The target is 2-hydroxy-6-oxo-6-phenylhexa-2,4-dienoate hydrolase from Enterobacterales.

Target sequence: MESFFSTTANCRVRWLDLPGSGTPLVFVHGLGCASSYEYPRVVADKNFSGRRAILIDLPGYGYSEKPRDFSYSIKEQAQVVAELIGHLKLEKYFLYGHSMGGSICIEAAELSTANLSGLIVSEPNFHPGGGFFSQQICSVSEANYVSELHNTMIKNESGPWSGSLAAAAPWAVWRGAESMIKGNHWLTIFAQLEKPRSLIFGEQSLPDSDFTQVQNWGINTSVLAECGHCMSWENPAALAGALDSFCKQHE

Starting minibinder: MADFEKMSDEELMALAMMLIKEARKEDEDSDDGDGSINSDSRDLLKMIFFIIQILRDRNKHRFFSWFH

The two are predicted to dock like this:
């Protein structure tokens, strides 16, 4: 696993560079997740036709360092993603983010637009207010989340999120959730981006008013069969196919 | 205990969001944030986890549109 020192986070950030050809696709994970835990199964799928893949573990998650003094804000995590792109000297890249990672990628796309070939987001946070889990996480102070609620959420989680959540720093999770609640106008930023972009939803997450709005604007949308929010786990083949198709179209 | 099993998914989600707000208020009203959740906040959180379990059971652990 490769690493670099992020001056934004003041820590070492780790990533996987999975070998392949063509314009690389950079994967950015969601809250309490890790790209190294999640996306190898998508990249290894036969529907993902040998494209180079860069799987960042954000500061606070997975194999990356977990400094107490970093903000873990969406804005600064987007700066870390942009730093990795610059460190790798990517002249062209695709950017993919899921959930919180979608919001991070929307902001990162604004920081590094010239070299961006396209942006793909799956079930992103588009608005202030966060989602159910970010609200639940922030139902207590950071101190009380770190000491008690983080472990309680892990124990009550029956899905694969429990593993990556256990590997995450609880202060990173709480501050990430807080930043999601404060939010930004990510739907507007996504819609106005002057690059190819796509919105992916799992079939079981529909109907969704933001999905309908994006579709009505004529922006590319995809629906993955037989999955909901945790699409990389529930239907990795469909996700691999949707990502590969978009990248081929806009390479 | 309220009969959550008779409520729709939309009603359960609205209730869970209301309980989250109450838990936040109760936690903020605590005398200190010394890393211990008070008993009233903890009771609200237990109800929230119970609602989540009902929603997951109804949706075969695949109902995630609520989570972003």
């Amino acid at each position: 696993m490769e690493s670099f020192f992020s001056t934004t986070a003041n820590c070492r950030v780790r990533w996987l560079d999975l070998p392949g050809s063509g314009t690389p696709l950079v994967f950015v994970h969601g809250l309490g997740c890790a790209s190294s835990y999640e996306y190898p199964r998508v990249v290894a799928d036969k529907n993902f036709s040998g494209r180079r893949a860069i799987l960042i573990d954000l500061p606070g998650y997975g194999y990356s360092e977990k400094p107490r003094d970093f903000s873990y804000s969406i804005k600064e995590q987007a700066q870390v993603v942009a730093e990795l792109i610059g460190h790798l000297k990517l002249e062209k890249y695709f950017l993919y983010g899921h959930s919180m990672g979608g919001s991070i990628c929307i902001e990162a796309a604004e920081l590094s637009t010239a070299n961006l070939s396209g942006l793909i987001v799956s079930e992103p946070n588009f608005h202030p207010g966060g989602g159910f889990f970010s609200q639940q996480i922030c139902s207590v102070s950071e101190a009380n989340y770190v000491s008690e609620l983080h472990n309680t959420m892990i124990k009550n989680e029956s899905g694969p999120w429990s593993g990556s959540l256990a590997a995450a720093a609880p202060w990173a999770v709480w501050r990430g959730a807080e930043s999601m609640i404060k939010g930004n106008h990510w739907l507007t930023i996504f819609a106005q981006l002057e690059k190819p972009r796509s919105l992916i939803f799992g079939e079981q997450s529909l109907p969704d008013s933001d999905f309908t709005q994006v579709q009505n604007w004529g922006i590319n949308t995809s629906v993955l069969a037989e999955c909901g929010h945790c699409m990389s786990w529930e239907n990795p083949a469909a996700l691999a196919g949707a990502l590969d198709s978009f990248c081929k179209q806009h390479e | 205990m309220a009969d959550f099993e008779k409520m729709s998914d939309e009603e359960l989600m609205a209730l869970a969001m209301m309980l989250i707000k109450e838990a936040r208020k109760e936690d903020e009203d605590s005398d200190d944030g010394d890393g211990s959740i008070n008993s009233d906040s903890r009771d609200l959180l237990k109800m929230i986890f119970f609602i989540i379990q009902i929603l997951r059971d109804r949706n075969k652990h695949r109902f995630f549109s609520w989570f972003h």

All structures and binding effects here are computed predictions, not laboratory measurements.

The first mutant changes the binder's Arg24 to Asn and Leu45 to Phe, and in silico it looks like a major downgrade. Arg24, in helix 1, normally hydrogen bonds to the target's Gln135 and the backbones of Cys138 and Ser139, while Leu45, in helix 2, only grazes Ser139, Val140 and Leu149. The mutant cannot be placed on the target with confidence. Asn may be too short or Phe too bulky, but there are no new contacts to judge by. The starting design remains the incumbent.

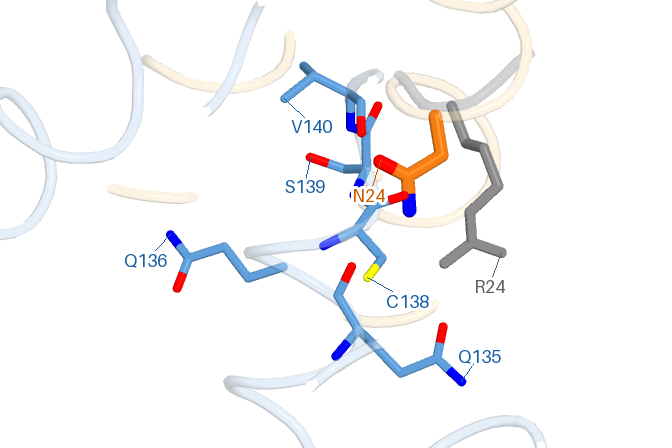
Arg24 to Asn, overlaid on the earlier pose near the target's Gln135, Cys138 and Ser139, with the old side chain gray, the new one orange and target residues blue. Here and below, any dashes link polar atoms that lie close in one sampled model; the text counts only contacts that most of the models share.

Bearing Phe64 to Tyr and His68 to Arg, the binder is predicted to bind more strongly. Phe64, in helix 3, had little contact, whereas Tyr packs against the target's Phe133 and Cys230 and hydrogen bonds to Glu157. At the binder's tail, Arg68 keeps the histidine's contacts with Glu123 and His229, reaches Phe201 and the Pro124 backbone, and forms salt bridges with Asp208 and Asp210. A long, positive side chain suits this acidic patch, though either change could be driving the gain. This mutant becomes the incumbent.

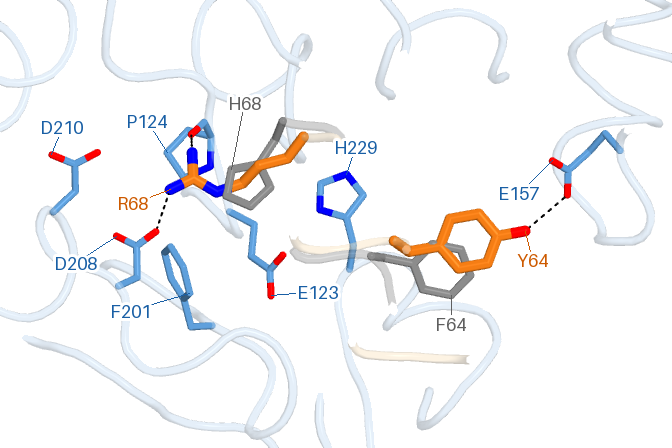
His68 to Arg and Phe64 to Tyr, with the target's Glu123, Glu157, Asp208 and Asp210.

With Ala16 to Val and Met17 to Gln, both in helix 1, the binder is expected to bind far less tightly. Val16 still sits against the target's Phe132, but Gln17 gives up the methionine's packing on Phe132 and Gln135. A polar amide may be a poor cover for that aromatic ring, and branched Val may also strain the helix. The binder's Arg68 gains a backbone hydrogen bond to the target's Asn125, but the pair is dropped.

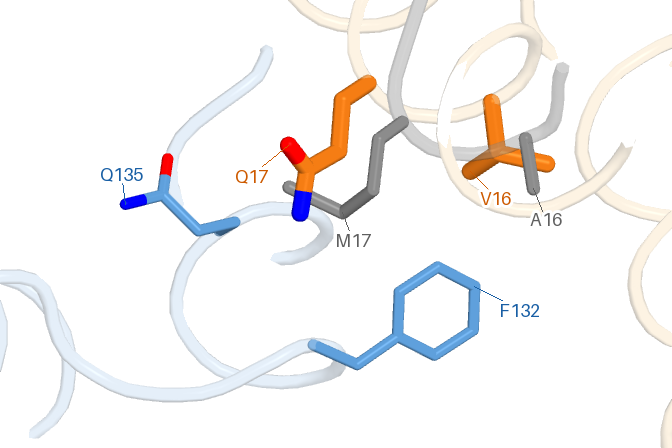
Met17 to Gln and Ala16 to Val beside the target's Phe132 and Gln135.

Checked in silico, Ile37 to Leu with Trp66 to Met looks like an upgrade. In the loop after helix 1, Leu37 rests on the same target residues as Ile did: Val140, Asn144 and Glu148. In helix 3, neither Trp66 nor Met66 holds a lasting contact with the target. The contacts leave the gain unexplained, and both changes join the incumbent.

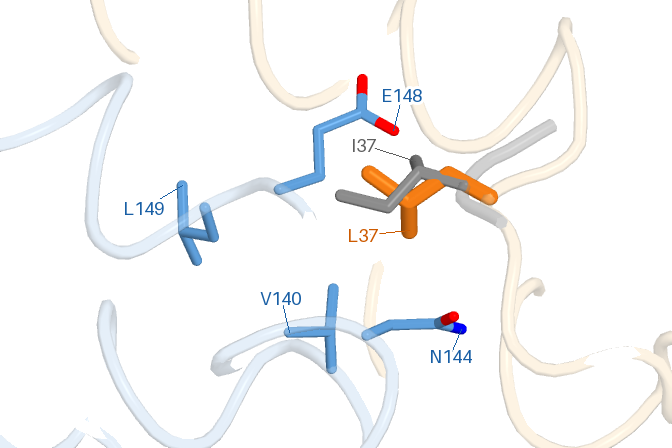
Ile37 to Leu among the target's Val140, Asn144, Glu148 and Leu149.

Carrying Gly35 to Ile and Arg42 to Lys, the binder has weaker predicted binding. Loop residue 35 keeps its backbone hydrogen bond to the target's Ser147. In helix 2, Lys42 preserves the salt bridge with the target's Glu148 but loses the packing that Arg added. The cost could lie there, or in taking a flexible glycine out of the loop. Neither change is kept.

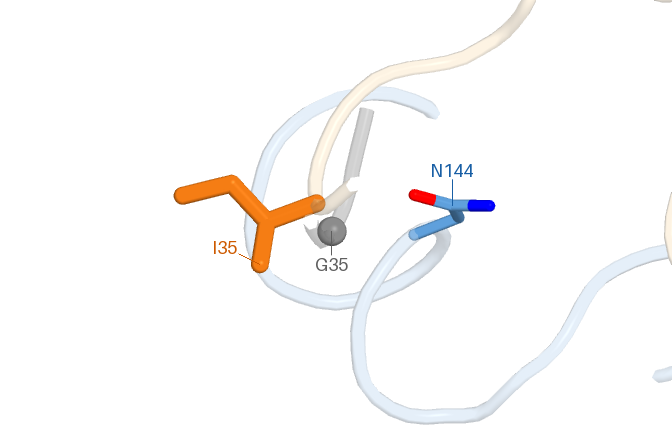
Gly35 to Ile near the target's Asn144.

With Arg56 to Leu, the binder is expected to bind less tightly. From helix 2, Arg56 makes a salt bridge with the target's Glu157 and a hydrogen bond to Ser158. Leu can do neither and falls out of contact, and the binder's Phe67 also loses touch with the target's Phe133. Since this change comes alone, it suggests that the charged, polar pairing is worth having. Arg56 stays.

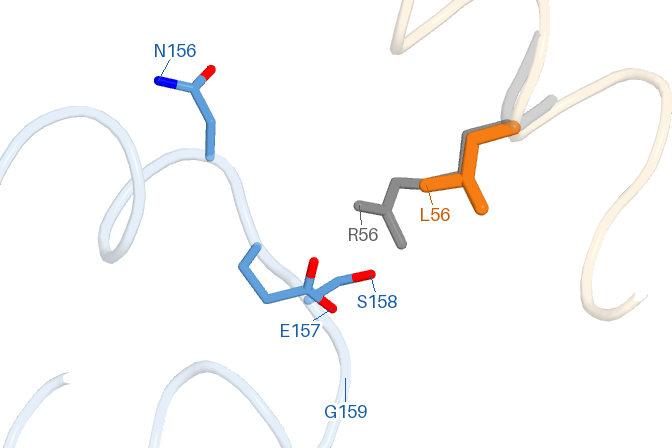
Arg56 to Leu next to the target's Glu157 and Ser158.

Changing Leu37 to Tyr and Phe67 to Tyr comes out as a large computed downgrade. Tyr37 keeps the leucine's contacts and adds packing and a hydrogen bond at the target's Leu149, while the binder's Met13 picks up the target's Phe132. In helix 3, however, Tyr67 loses the phenylalanine's packing on Phe133 and its backbone hydrogen bond with Phe132. Its hydroxyl may sit badly among these rings, or Tyr37 may crowd the loop. The incumbent stands.

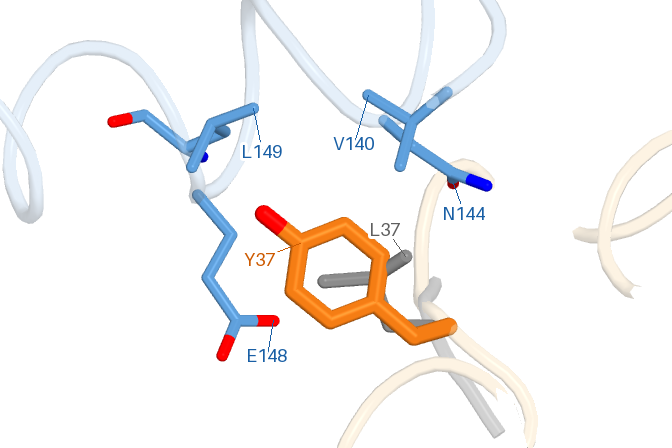
Leu37 to Tyr with the target's Val140, Asn144, Glu148 and Leu149.

Bearing Leu37 to Ile and Phe67 to Leu, the binder is predicted to bind with about the same strength. Ile37 again lies on the target's Val140, Asn144 and Glu148. Leu67 packs against both Phe132 and Phe133, though without the backbone hydrogen bond. Both swaps preserve hydrophobic contact, which may explain the tie, although opposing effects could also cancel. The incumbent is unchanged.

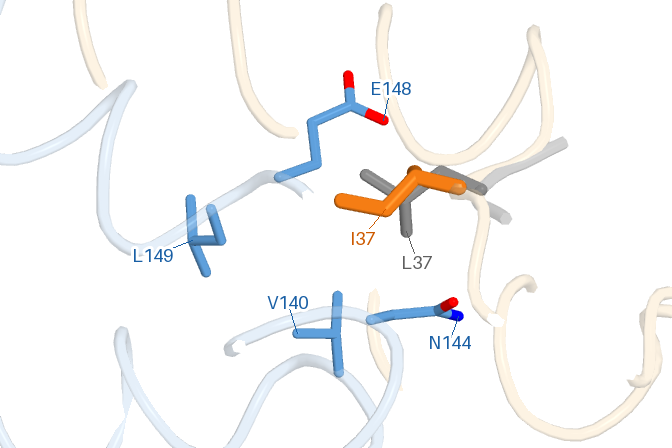
Leu37 to Ile against the target's Val140, Asn144 and Glu148.

With Ala16 to Met and Asp27 to Asn, both in helix 1, binding is expected to be much weaker. Ala16 used to touch the target's Phe132, and Asp27 lay against Val140 while hydrogen bonding to Asn144 and the Ser141 backbone. Now the binder shifts, putting Met16 on the target's Pro40 and Asn27 by Ala44 and Lys46. Even the binder's Arg68 loses its salt bridge to the target's Asp208. Extra bulk at 16 or lost charge at 27 could unseat the helix, and both changes are discarded.

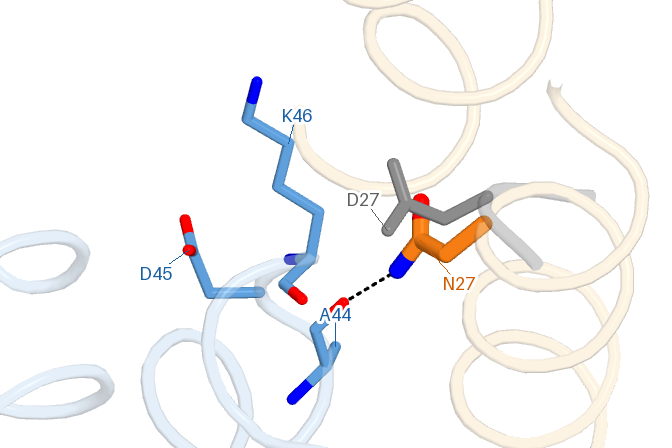
Asp27 to Asn near the target's Ala44 and Lys46, with the old binder overlaid on the new pose.

Tested in silico, Phe49 to Tyr with Phe67 to Trp looks like a steep downgrade. Phe49, in helix 2, lies across the target's Leu149, Thr152, Met153 and Asn156, and Tyr trades the Met153 contact for a hydrogen bond to Gln136. Trp67, like Tyr67 before it, loses Phe133 and the backbone bond with Phe132. Elsewhere, the binder's His61 gains a hydrogen bond to the target's Gln204, while Ala16 leaves Phe132. The new polar bonds seem not to repay the disturbed packing, and the incumbent holds.

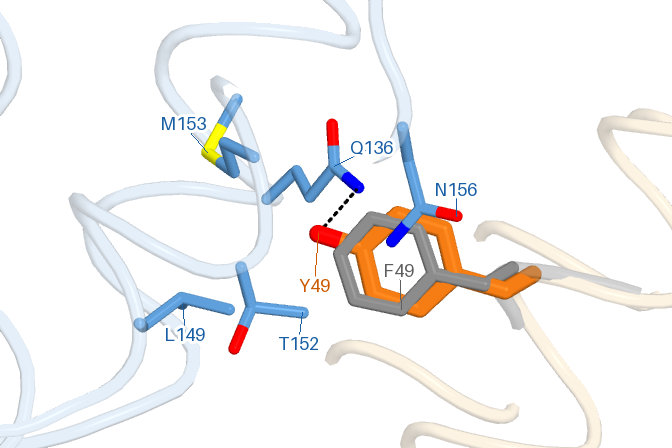
Phe49 to Tyr with the target's Gln136, Leu149, Thr152, Met153 and Asn156.

Bearing Ile20 to Val, the binder is predicted to bind more strongly. This helix 1 residue still packs on the target's Phe132, Gln135 and Gln136, but no longer reaches Ser139. The binder's Met13 now meets Phe132, and its Leu37 gains a backbone hydrogen bond to Glu148. Trimming a methyl group may let the helix settle more snugly. This mutant is the new incumbent.

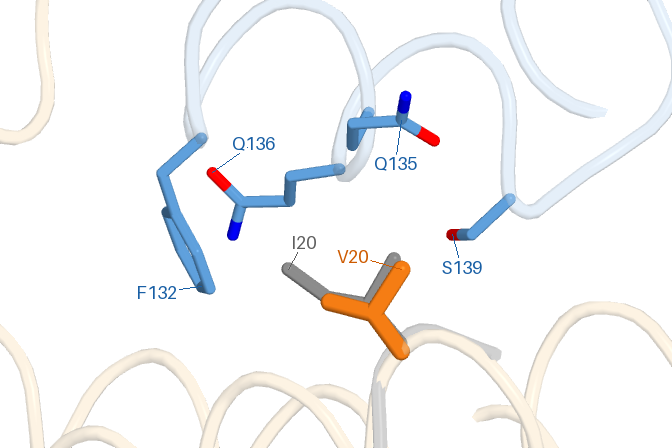
Ile20 to Val against the target's Phe132, Gln135, Gln136 and Ser139.

With Phe67 to Leu alone, the binder is expected to bind far less tightly. In this incumbent Phe67 touches the target's Phe133 and His229, and so does Leu, so the local contacts don't explain the drop. Farther off, the binder's Met13 and Ile48 leave Phe132 and its Leu37 loses the bond to Glu148, although Arg56 and Tyr64 gain hydrogen bonds. Leu67 was tolerated alongside Ile20 and Ile37, so its effect seems to depend on the rest of the binder. Phe67 stays.

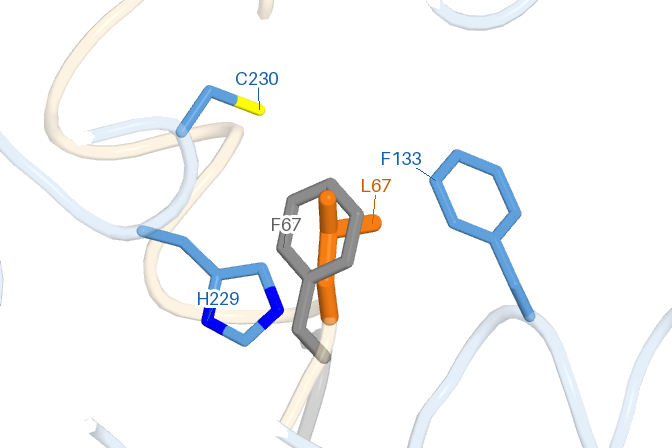
Phe67 to Leu beside the target's Phe133, His229 and Cys230.

Ser36 to Lys with His61 to Arg looks like a downgrade in silico. Loop residue 36 keeps its backbone hydrogen bond to the target's Asn144. In helix 3, His61 had nestled against the target's Ser205, Leu206 and Pro207, hydrogen bonding to the Pro207 backbone, whereas Arg only brushes Gln204 and Glu234. The binder's Arg62 and Tyr64 gain hydrogen bonds, but its Met13, Leu37 and Ile48 lose contacts. A compact ring may fit here better than a long chain, and the pair is set aside.

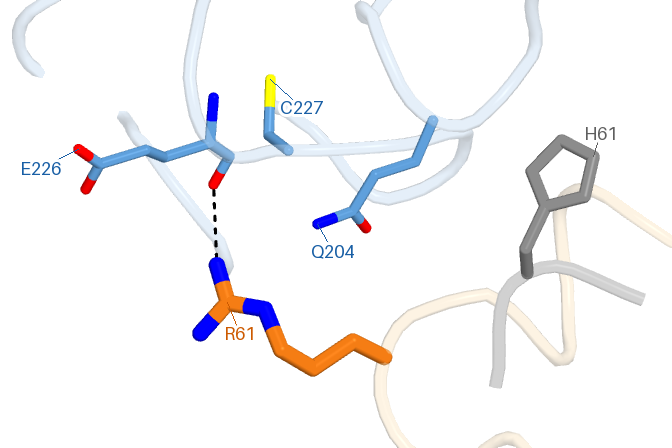
His61 to Arg near the target's Gln204 and Glu226, with the old binder overlaid on the new pose.

Carrying His61 to Arg and Phe67 to Leu, the binder is predicted to bind less strongly. Arg61 again abandons the target's Ser205 to Pro207 stretch, and Leu67 moves from His229 toward Phe132, making a backbone hydrogen bond there. The binder's Arg24 also loses its bond to the target's Gln135. The decline is milder than with Leu67 alone, so these effects do not appear simply to add up. The incumbent stays.

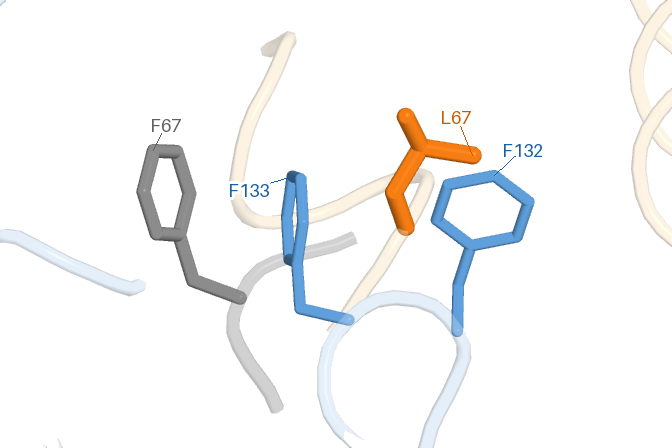
Phe67 to Leu by the target's Phe132 and Phe133, with the old binder overlaid on the new pose.

With Ser36 to Asn, the binder is expected to bind about as tightly as before. Like Ser and Lys, Asn hydrogen bonds to the target's Asn144 through its backbone, which probably explains why this swap matters so little. Ser36 is retained.

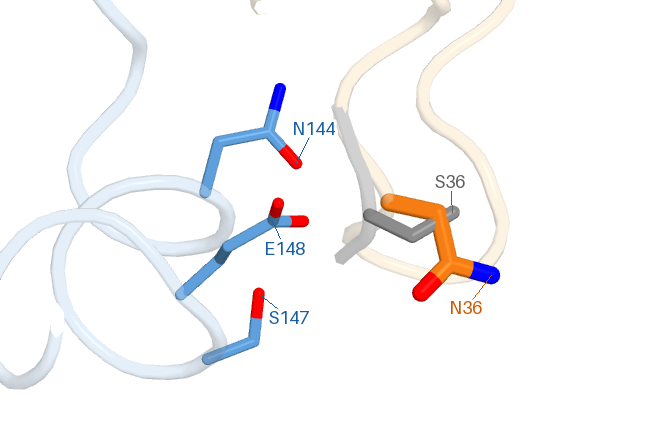
Ser36 to Asn near the target's Asn144, Ser147 and Glu148.

The best design overall carries Ile20 to Val, Ile37 to Leu, Phe64 to Tyr, Trp66 to Met and His68 to Arg, and it is predicted to bind far more strongly than the start. In its confidently modelled interface, Tyr64 now hydrogen bonds to the target's Glu234, and Met66 lies against Phe132 and Phe133.

Final sequence: MADFEKMSDEELMALAMMLVKEARKEDEDSDDGDGSLNSDSRDLLKMIFFIIQILRDRNKHRFYSMFR

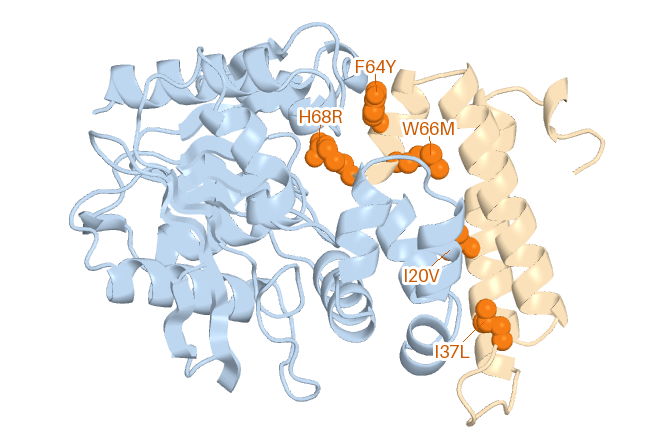
The final complex, with the target pale blue, the binder pale orange and the side chains that differ from the start as orange spheres.

The predictions favor a binder that wraps the target's Phe132 and Phe133 in nonpolar side chains: Met13, Ala16, Met17 and Val20 from helix 1, Ile48 and Ile52 from helix 2, and Phe63, Met66 and Phe67 from helix 3. Val is preferred to Ile at 20, and Phe is the safest choice at 67. The binder's Phe49 covers the target's Leu149 and Met153, with Leu or Ile at 37 resting on Val140.

Around that core, the models favor binder arginines facing the target's acids: Arg42 at Glu148, Arg56 at Glu157, and Arg68 at Asp208 and Asp210. The binder's Arg24, Asp27, His61 and Tyr64 supply hydrogen bonds, while position 36 works through its backbone and accepts Ser or Asn. The clearest things to avoid are Leu at 56 and, in the final design, Leu at 67. Larger or more polar residues at 16, 17, 37, 49 and 67, Asn at 24 or 27, and Arg at 61 also merit caution, though each was tried only alongside another change.